The target is a SnoaL-like domain protein from Thermaceae: MTRARYEAYIRRFNAQDLSVFEEFLWPEVRVLNGTLELLGREAMQAHYARIWRTFRETLEIERWVGDGEGVAVQMRAHFEALRDDPASPFGPVAAGERFEFEGLVLYRVQDGRFTEIRVAYNRFTHTDREGRKRELGIPH

The starting binder is a nanobody of 114 residues: QVQLVESGGGLVQAEGSLRLSCLVSGDIGSVYLLGWYRQAPGKQREFVARISNRGTIYYADSVRGRFTISKDNSKKTLYLQMGSLQPEDTAVYYCRLLSEEVYWGQGTQVTVSS

Predicted starting complex, target first:
Amino acid sequence: MTRARYEAYIRRFNAQDLSVFEEFLWPEVRVLNGTLELLGREAMQAHYARIWRTFRETLEIERWVGDGEGVAVQMRAHFEALRDDPASPFGPVAAGERFEFEGLVLYRVQDGRFTEIRVAYNRFTHTDREGRKRELGIPH
Amino acid sequence: QVQLVESGGGLVQAEGSLRLSCLVSGDIGSVYLLGWYRQAPGKQREFVARISNRGTIYYADSVRGRFTISKDNSKKTLYLQMGSLQPEDTAVYYCRLLSEEVYWGQGTQVTVSS
């Protein structure tokens, strides 16, 4: 996995093109994100279809370390609610509310595809419509 | 309450053409994959073509250059234009939606005679 290929993955992710996961994920990928575990590429696709129904999600890469077998990144993710959703994955939200993830993501790579994705949180914050911020806790 | 209804199947001569339609009803949201799969008698269901919510298209190697997938968002309809049809294209063709869940249509029979 080259940096250029990884950046292409991030660009298509940020365009919220669900087909990106067919190119970049191994069919039996394992995803570990806090208490969430997803098994299989289609489970990942369904999960992001749910998130992106309500949120515009934007990933930013702050640091990148990679070789032929793995990628580790320091990442920020920004979520903006595009609509009201009383049952959103982050709890009830109104349009315009925002969430920010800061953390580390470790990828295992085989044949140019991810076989495992592990997410470790440093910070997760919420910003209400009035601009007030609060921390939401870190799943340890 | 998502429903997928295929139409346009039938009997056609080799080298002929056919256009399949899939009418999509219900709230499918703005993020999805729509596609066509097929199942010949005695075989496993196989991928044919798909189009994403952003218009990214992919074809199975066996149909690339002969089939064209498209969608009409205003009519909520997915299409498969099939050209240069061969007897090995004979199958039941299924519309598939992947979103928060996976949905299948009932299928439409395509028979290509030699």
């Amino acid at each position: 996995m080259t940096r250029a290929r990884y950046e292409a993955y991030i660009r298509r992710f940020n365009a919220q093109d669900l087909s990106v996961f067919e190119e970049f994920l191994w069919p039996e990928v394992r995803v570990l994100n806090g208490t969430l575990e997803l098994l299989g590429r289609e489970a990942m696709q369904a999960h992001y279809a749910r998130i992106w129904r309500t949120f515009r999600e934007t990933l930013e890469i702050e640091r990148w370390v990679g070789d032929g077998e793995g990628v580790a990144v320091q990442m920020r993710a920004h979520f903006e609610a595009l609509r009201d959703d009383p049952a959103s994955p982050f709890g009830p939200v109104a349009a315009g509310e925002r969430f920010e993830f800061e953390g580390l993501v470790l990828y295992r790579v085989q044949d140019g595809r991810f076989t495992e994705i592990r997410v470790a949180y440093n910070r997760f914050t919420h910003t209400d419509r009035e601009g007030r911020k609060r921390e939401l806790g870190i799943p340890h | 309450q998502v429903q997928l209804v295929e139409s346009g199947g039938g009997l056609v001569q080799a080298e002929g053409s056919l256009r399949l339609s899939c009418l999509v009803s219900g709230d499918i949201g703005s993020v999805y994959l729509l596609g066509w799969y097929r199942q010949a008698p005695g075989k496993q269901r196989e991928f044919v073509a798909r189009i994403s919510n952003r218009g990214t298209i992919y074809y199975a190697d066996s149909v690339r250059g002969r089939f064209t997938i498209s969608k009409d968002n205003s009519k909520k309809t997915l299409y498969l234009q099939m050209g240069s049809l061969q007897p090995e294209d004979t199958a039941v063709y299924y519309c598939r939606l992947l979103s928060e869940e996976v949905y299948w249509g009932q299928g439409t029979q395509v028979t290509v005679s030699s």

The site is mostly helical. The target's Leu18, Ala49 and Trp52 offer nonpolar surface, surrounded by acidic Asp17, Glu22 and Glu42 and basic Arg50 and Arg53. All three of the nanobody's binding loops, CDR1 to CDR3, reach it. Residues are numbered sequentially along each chain, without an antibody numbering scheme.

Nothing here is measured: every structure and outcome is a computed prediction. Each trial changes the best design so far, the incumbent, and is compared with it.

## Trial 1: R50Y

The binder's Arg50, in CDR2, rests against the target's Glu22 and forms a salt bridge with it. Does predicted binding go down after R50Y?

Yes, a long way, and the model finds no convincing pose. Tyrosine cannot supply a positive charge, so losing the salt bridge is a likely cause. The starting design remains the incumbent.

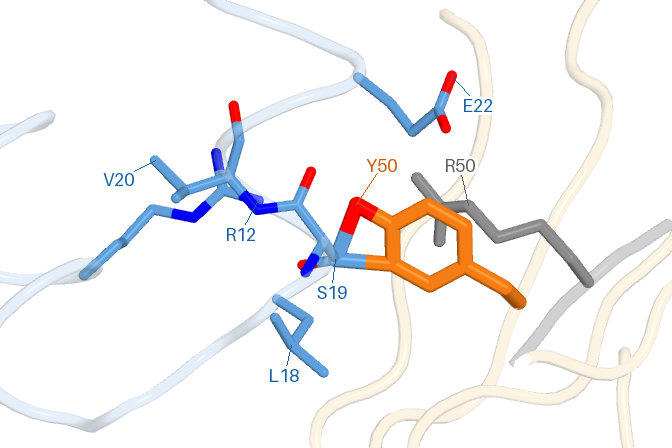
R50Y near the target's Leu18, Ser19 and Glu22, with the old side chain in gray, the new one in orange and target residues in blue. Here and below, any dashes link polar atoms that lie close in one sampled model; some don't hold up in repeat predictions, and the text doesn't count them.

## Trial 2: S52V

Ser52, also in CDR2, hydrogen-bonds to the target's Asp17. Is S52V something I'd regret ordering?

Probably: predicted binding gets much worse, with no reliable pose. Valine has no hydroxyl to offer this polar patch, which may explain the loss. The change is dropped.

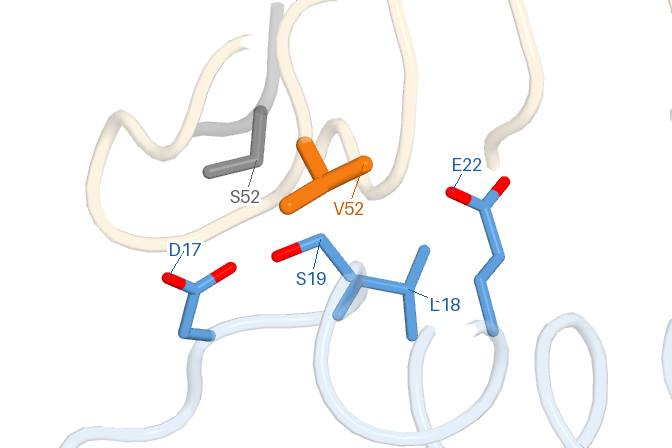
S52V, laid onto the earlier pose, near the target's Asp17, Ser19 and Glu22.

## Trial 3: S30D/E100Y

Ser30, in CDR1, has no steady contact. Glu100, in CDR3, lies against the target's Ala49 and Arg50 and forms a salt bridge with its Arg53. Is S30D/E100Y harmful or helpful?

Very harmful, the prediction suggests. The placement becomes uncertain, and neither change is kept. Removing Glu100's charge is the obvious suspect, but this pair cannot separate the two effects.

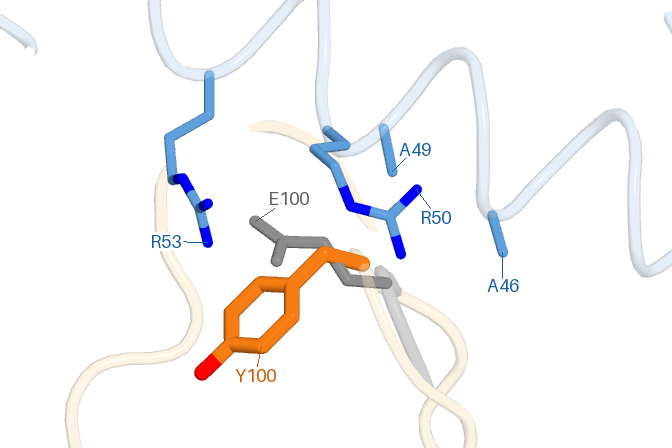
E100Y beside the target's Ala49, Arg50 and Arg53.

## Trial 4: V31F/T56I/E100Y

Val31, in CDR1, sits against the target's Leu18, Ala49 and Trp52. Thr56, in CDR2, hydrogen-bonds to the target's Asp17, and Glu100 pairs with its Arg53. Does V31F/T56I/E100Y make a better, worse or equivalent binder?

A far worse one, by prediction, with no trustworthy pose. Phenylalanine may crowd the patch, while the other changes remove polar partners for charged target residues. Any of these could matter, and all are discarded.

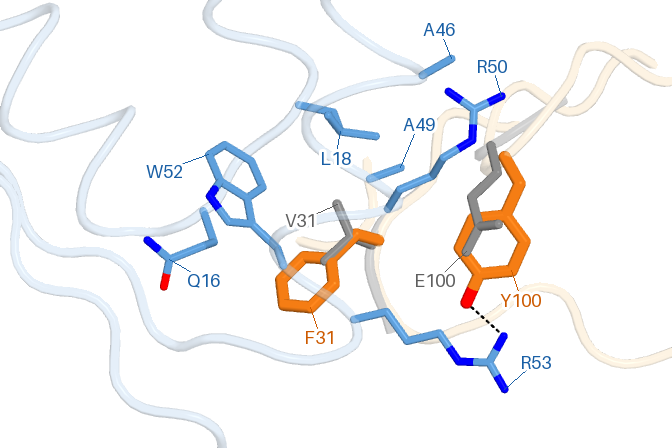
V31F and E100Y near the target's Leu18, Ala49, Trp52 and Arg53.

## Trial 5: R54L/R96K

Arg54, in CDR2, leans on the target's Asp17, and Arg96, in CDR3, forms a salt bridge with its Glu42. After R54L/R96K, does the binder hold on more or less tightly?

Much less tightly, the model suggests, and it cannot settle on a pose. Leucine removes a positive charge beside an acid. Lysine keeps its charge but lacks arginine's reach and broad hydrogen-bonding tip. Either could be responsible, and both arginines stay.

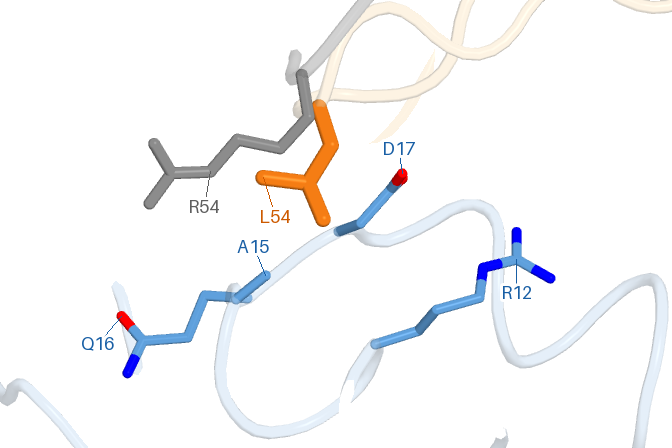
R54L, laid onto the earlier pose, near the target's Ala15 and Asp17.

## Trial 6: R50L/V102I

The binder's Arg50 pairs with the target's Glu22, while Val102, in CDR3, only grazes the target's Glu42. What is R50L/V102I likely to do to binding?

It is predicted to diminish it sharply, leaving no dependable pose. V102I is not tested alone, but both an aromatic and an aliphatic replacement for Arg50 have now fared badly, which points to its charge. The incumbent stands.

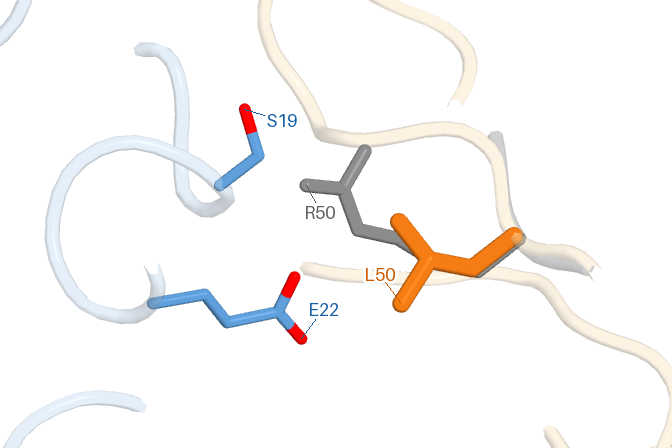
R50L, laid onto the earlier pose, near the target's Ser19 and Glu22.

## Trial 7: E100Y

Glu100 touches the target's Ala49 and Arg50 and pairs with its Arg53. Does predicted binding go down with E100Y alone?

Yes, steeply, and no credible pose emerges. An acid seems to suit these target arginines much better than a neutral ring does. This change could account for trials 3 and 4 by itself, so they say little about their other changes. Glu100 stays.

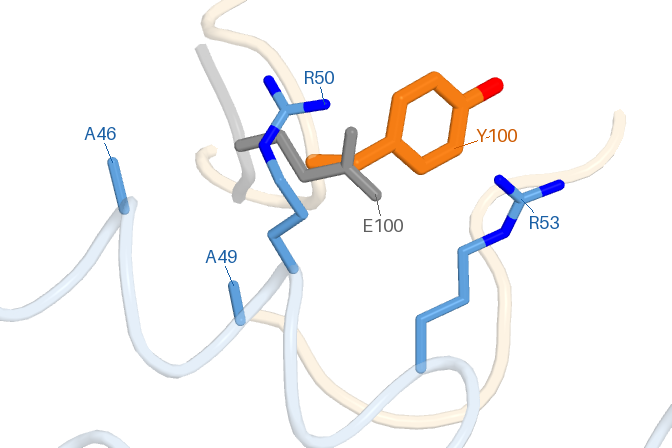
E100Y near the target's Ala46, Ala49, Arg50 and Arg53.

## Trial 8: L98Y/E100W

Leu98, in CDR3, rests on the target's Glu42 and Gln45, close to Glu100 and its salt bridge to the target's Arg53. Would I regret ordering L98Y/E100W?

Probably, as binding is expected to be much worse. The model has no firm placement for this variant. Losing the acid at 100 is again a plausible cause, leaving the effect of Tyr98 unknown. Neither change is kept.

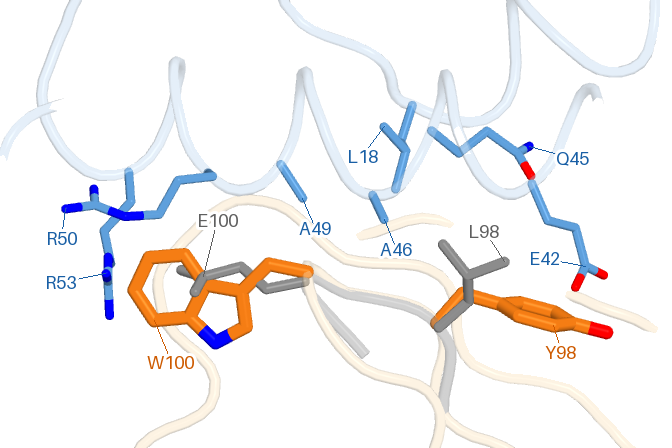
L98Y and E100W, laid onto the earlier pose, near the target's Glu42, Gln45, Arg50 and Arg53.

## Trial 9: S30R/S52Y

Ser30 has no lasting contact, and Ser52 hydrogen-bonds to the target's Asp17. Is S30R/S52Y harmful or helpful?

Helpful, according to the prediction, and it becomes the incumbent. The pose shifts. Arg30 touches and hydrogen-bonds to the target's Gln16. Tyr52 lies across the target's Leu18, Ser19 and Glu22 and hydrogen-bonds to Glu22 and Gln45. The binder's Tyr32 takes over from Val31 on the nonpolar patch.

Both longer side chains find new partners, so neither can take sole credit. Tyrosine, unlike valine, keeps a hydroxyl at 52, which may be why it is tolerated.

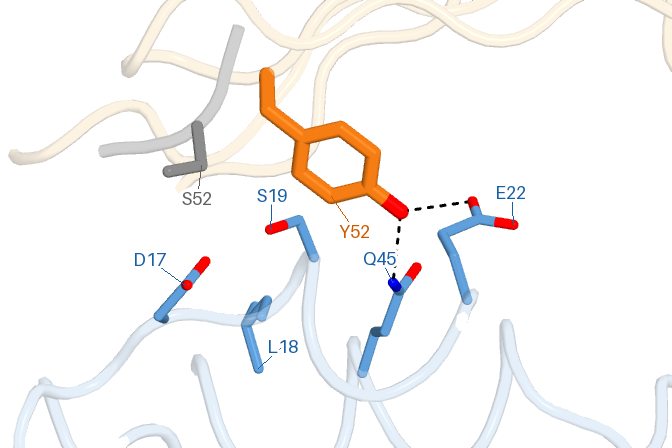
S52Y among the target's Asp17, Leu18, Ser19, Glu22 and Gln45.

## Trial 10: V31S

In the shifted pose, Val31 has no steady contact with the target. Is the V31S variant better, worse or equivalent?

It is predicted to be a far better binder, and takes over as incumbent. The pose moves again, and Ser31 settles against the target's Leu18 and Ala49, while Tyr32 loses its packing on Leu18. The binder's Arg30 leaves the target's Gln16 to lie along Arg53 and hydrogen-bond to the backbone of Trp52. The binder's Asp27 gains a salt bridge with that same Arg53.

The smaller side chain probably lets CDR1 seat more closely, so much of the benefit may come through its neighbors.

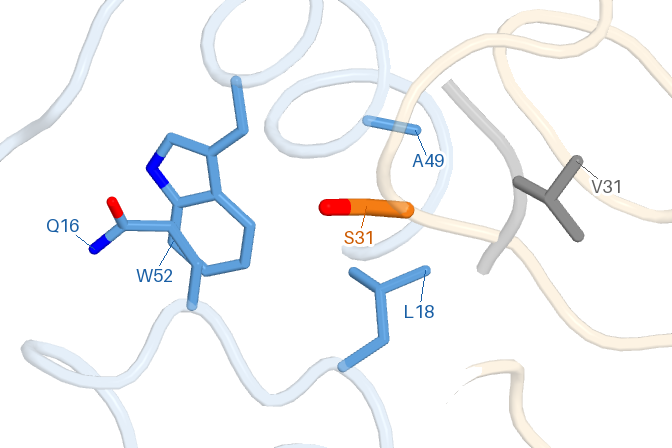
V31S near the target's Leu18, Ala49 and Trp52, with the old binder laid onto the new pose.

## Trial 11: Y52S/T56S/L98R

Tyr52 spans the target's Leu18, Ser19, Glu22 and Gln45. Thr56 now touches and hydrogen-bonds to the target's Ser19, and Leu98 rests on its Glu42 and Gln45. After Y52S/T56S/L98R, is binding tighter or looser?

Tighter, in the model, and all three changes carry forward. Ser52 recovers its hydrogen bond to the target's Asp17, and Ser56 keeps the one to Ser19. Arg98 lies against the target's Leu18 and Gln45 and adds a salt bridge to Glu42.

In CDR1, Arg30 now also reaches the target's Leu82 and the backbone of Phe55, and Ser31 hydrogen-bonds to the backbone of Gln16. Some packing is lost, including Ser31's against Ala49. The new charge pair is an attractive explanation, but no variant isolates it.

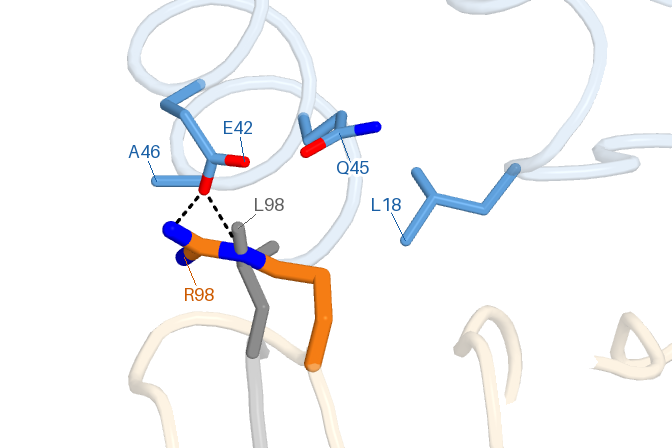
L98R beside the target's Leu18, Glu42 and Gln45.

## Trial 12: R30D/S31T/S99T

Arg30 hydrogen-bonds to the backbone of the target's Trp52 and Phe55 and lies against Trp52, Arg53 and Leu82, though close to the like charges of Arg56 and Arg83. Ser31 bonds to the target's Gln16 backbone and touches Leu18 and Trp52. Ser99, in CDR3, only brushes the target's Gln45, Ala46 and Ala49. What is R30D/S31T/S99T likely to do?

It is expected to weaken binding greatly, so the incumbent stays. Asp30 makes no steady contact, Thr31 keeps the packing but loses the hydrogen bond, and Thr99 remains marginal. The binder's Asp27 also loses its salt bridge.

An acid might look suited to the nearby target arginines, but aspartate is short and cannot donate hydrogen bonds to backbone carbonyls. That probably matters, though Thr31 may share the blame.

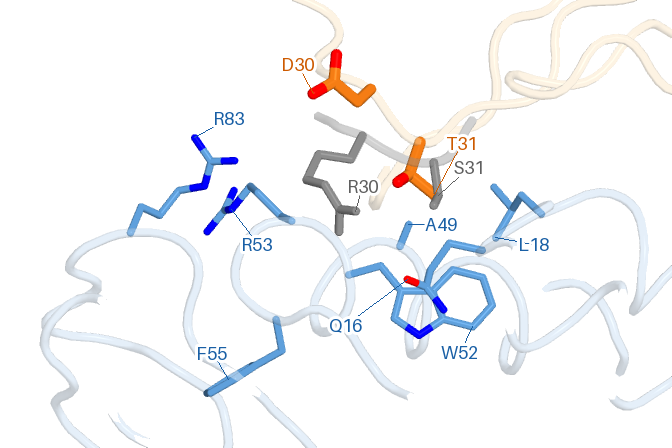
R30D and S31T near the target's Gln16, Leu18, Trp52, Arg53, Phe55 and Arg83.

## Trial 13: R96H/E100W

Arg96 and Glu100 form salt bridges with the target's Glu42 and Arg53, respectively. Does predicted binding go down after R96H/E100W?

Yes, by a wide margin, and the pair is dropped. His96 has no stable contact. Trp100 lies against the target's Ala49, Arg50 and Arg53 but cannot form a salt bridge. Its packing, and small gains in CDR2, apparently fail to make up for the lost charge pairs.

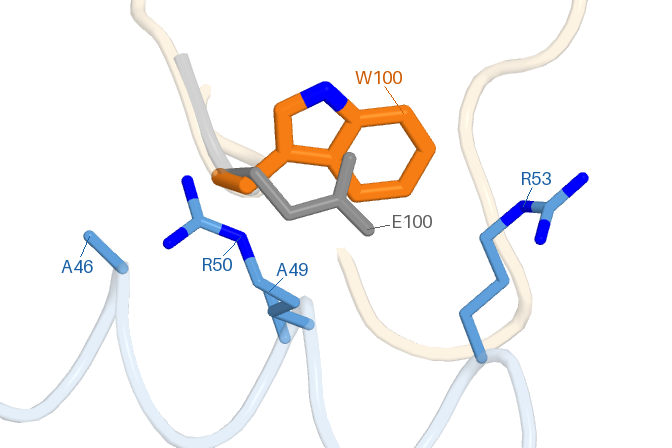
E100W against the target's Ala49, Arg50 and Arg53.

## Trial 14: Y32R

Tyr32, in CDR1, now only skims the target's Leu18. Is Y32R an order I'd regret?

Probably: predicted binding gets worse, so Tyr32 stays. Arg32 makes just as little contact, and neighboring Ser31 loses its packing on the target's Leu18. The contacts explain little here, though tyrosine may help shape the loop.

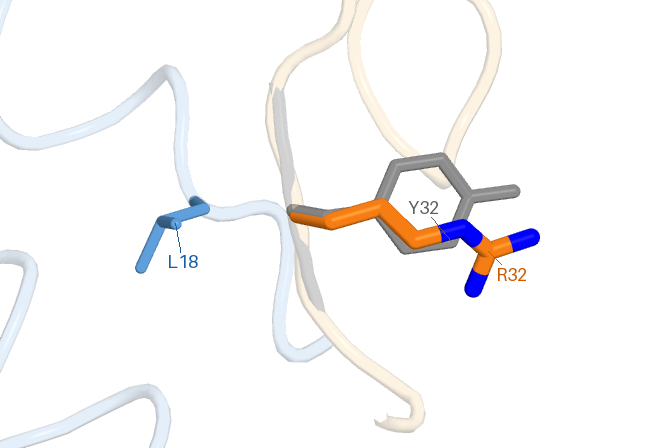
Y32R beside the target's Leu18.

## Trial 15: I28L/N53P

Ile28, in CDR1, lightly touches the target's Arg53. Asn53, in CDR2, hydrogen-bonds to the backbone of the target's Gln16 and Leu18. Is I28L/N53P harmful or helpful?

Very harmful, by prediction, and neither change is kept. Both new residues lack steady contacts, and the binder also loses Asp27's salt bridge and Ser52's hydrogen bond. Proline has no side-chain amide and constrains the loop, making it the likelier culprit, but Leu28 may disturb CDR1 too.

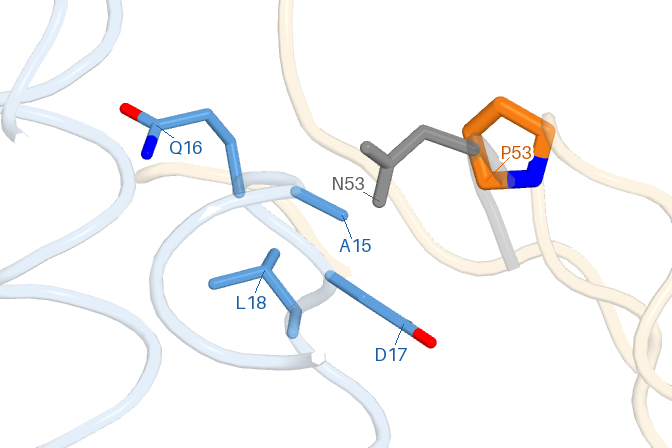
N53P near the target's Gln16, Asp17 and Leu18.

## What this target wants

The best design overall comes from trial 11: QVQLVESGGGLVQAEGSLRLSCLVSGDIGRSYLLGWYRQAPGKQREFVARISNRGSIYYADSVRGRFTISKDNSKKTLYLQMGSLQPEDTAVYYCRLRSEEVYWGQGTQVTVSS

It differs from the start by S30R/V31S/T56S/L98R and is predicted to bind far better, with a confidently modelled interface.

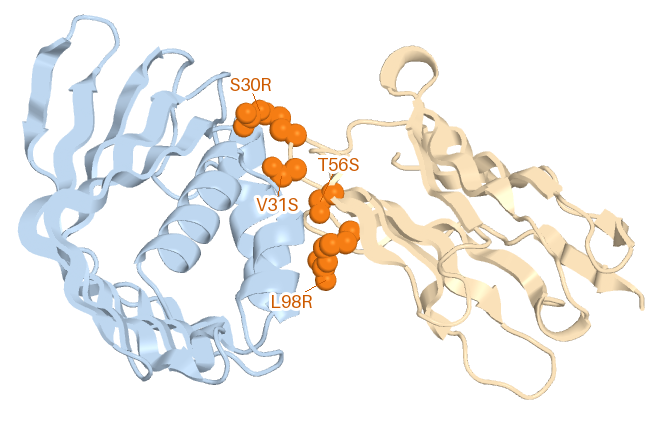
The final complex, with the target in pale blue, the binder in pale orange and side chains that differ from the start as orange spheres.

The predictions favor matched charges around the site. The binder's Arg50 pairs with the target's Glu22, Arg96 and Arg98 with its Glu42, and Asp27 and Glu100 with its Arg53. The case for an arginine at 50 and an acid at 100 is clearest, since each is tested alone.

In CDR1, they favor a small serine at 31 and a long hydrogen-bond donor at 30 that can reach the target's backbone at Trp52 and Phe55. Tyr32 is worth keeping, and Leu33 supplies nonpolar contact with the target's Leu18. In CDR2, they favor polar side chains along target residues 15 to 19: Ser52, Asn53, Arg54 and Ser56.

The main thing to avoid, on these predictions, is trading a salt bridge or hydrogen bond for hydrophobic bulk. Aspartate at 30, proline at 53 and shorter replacements for Arg96 also look risky, though each is seen only alongside other changes.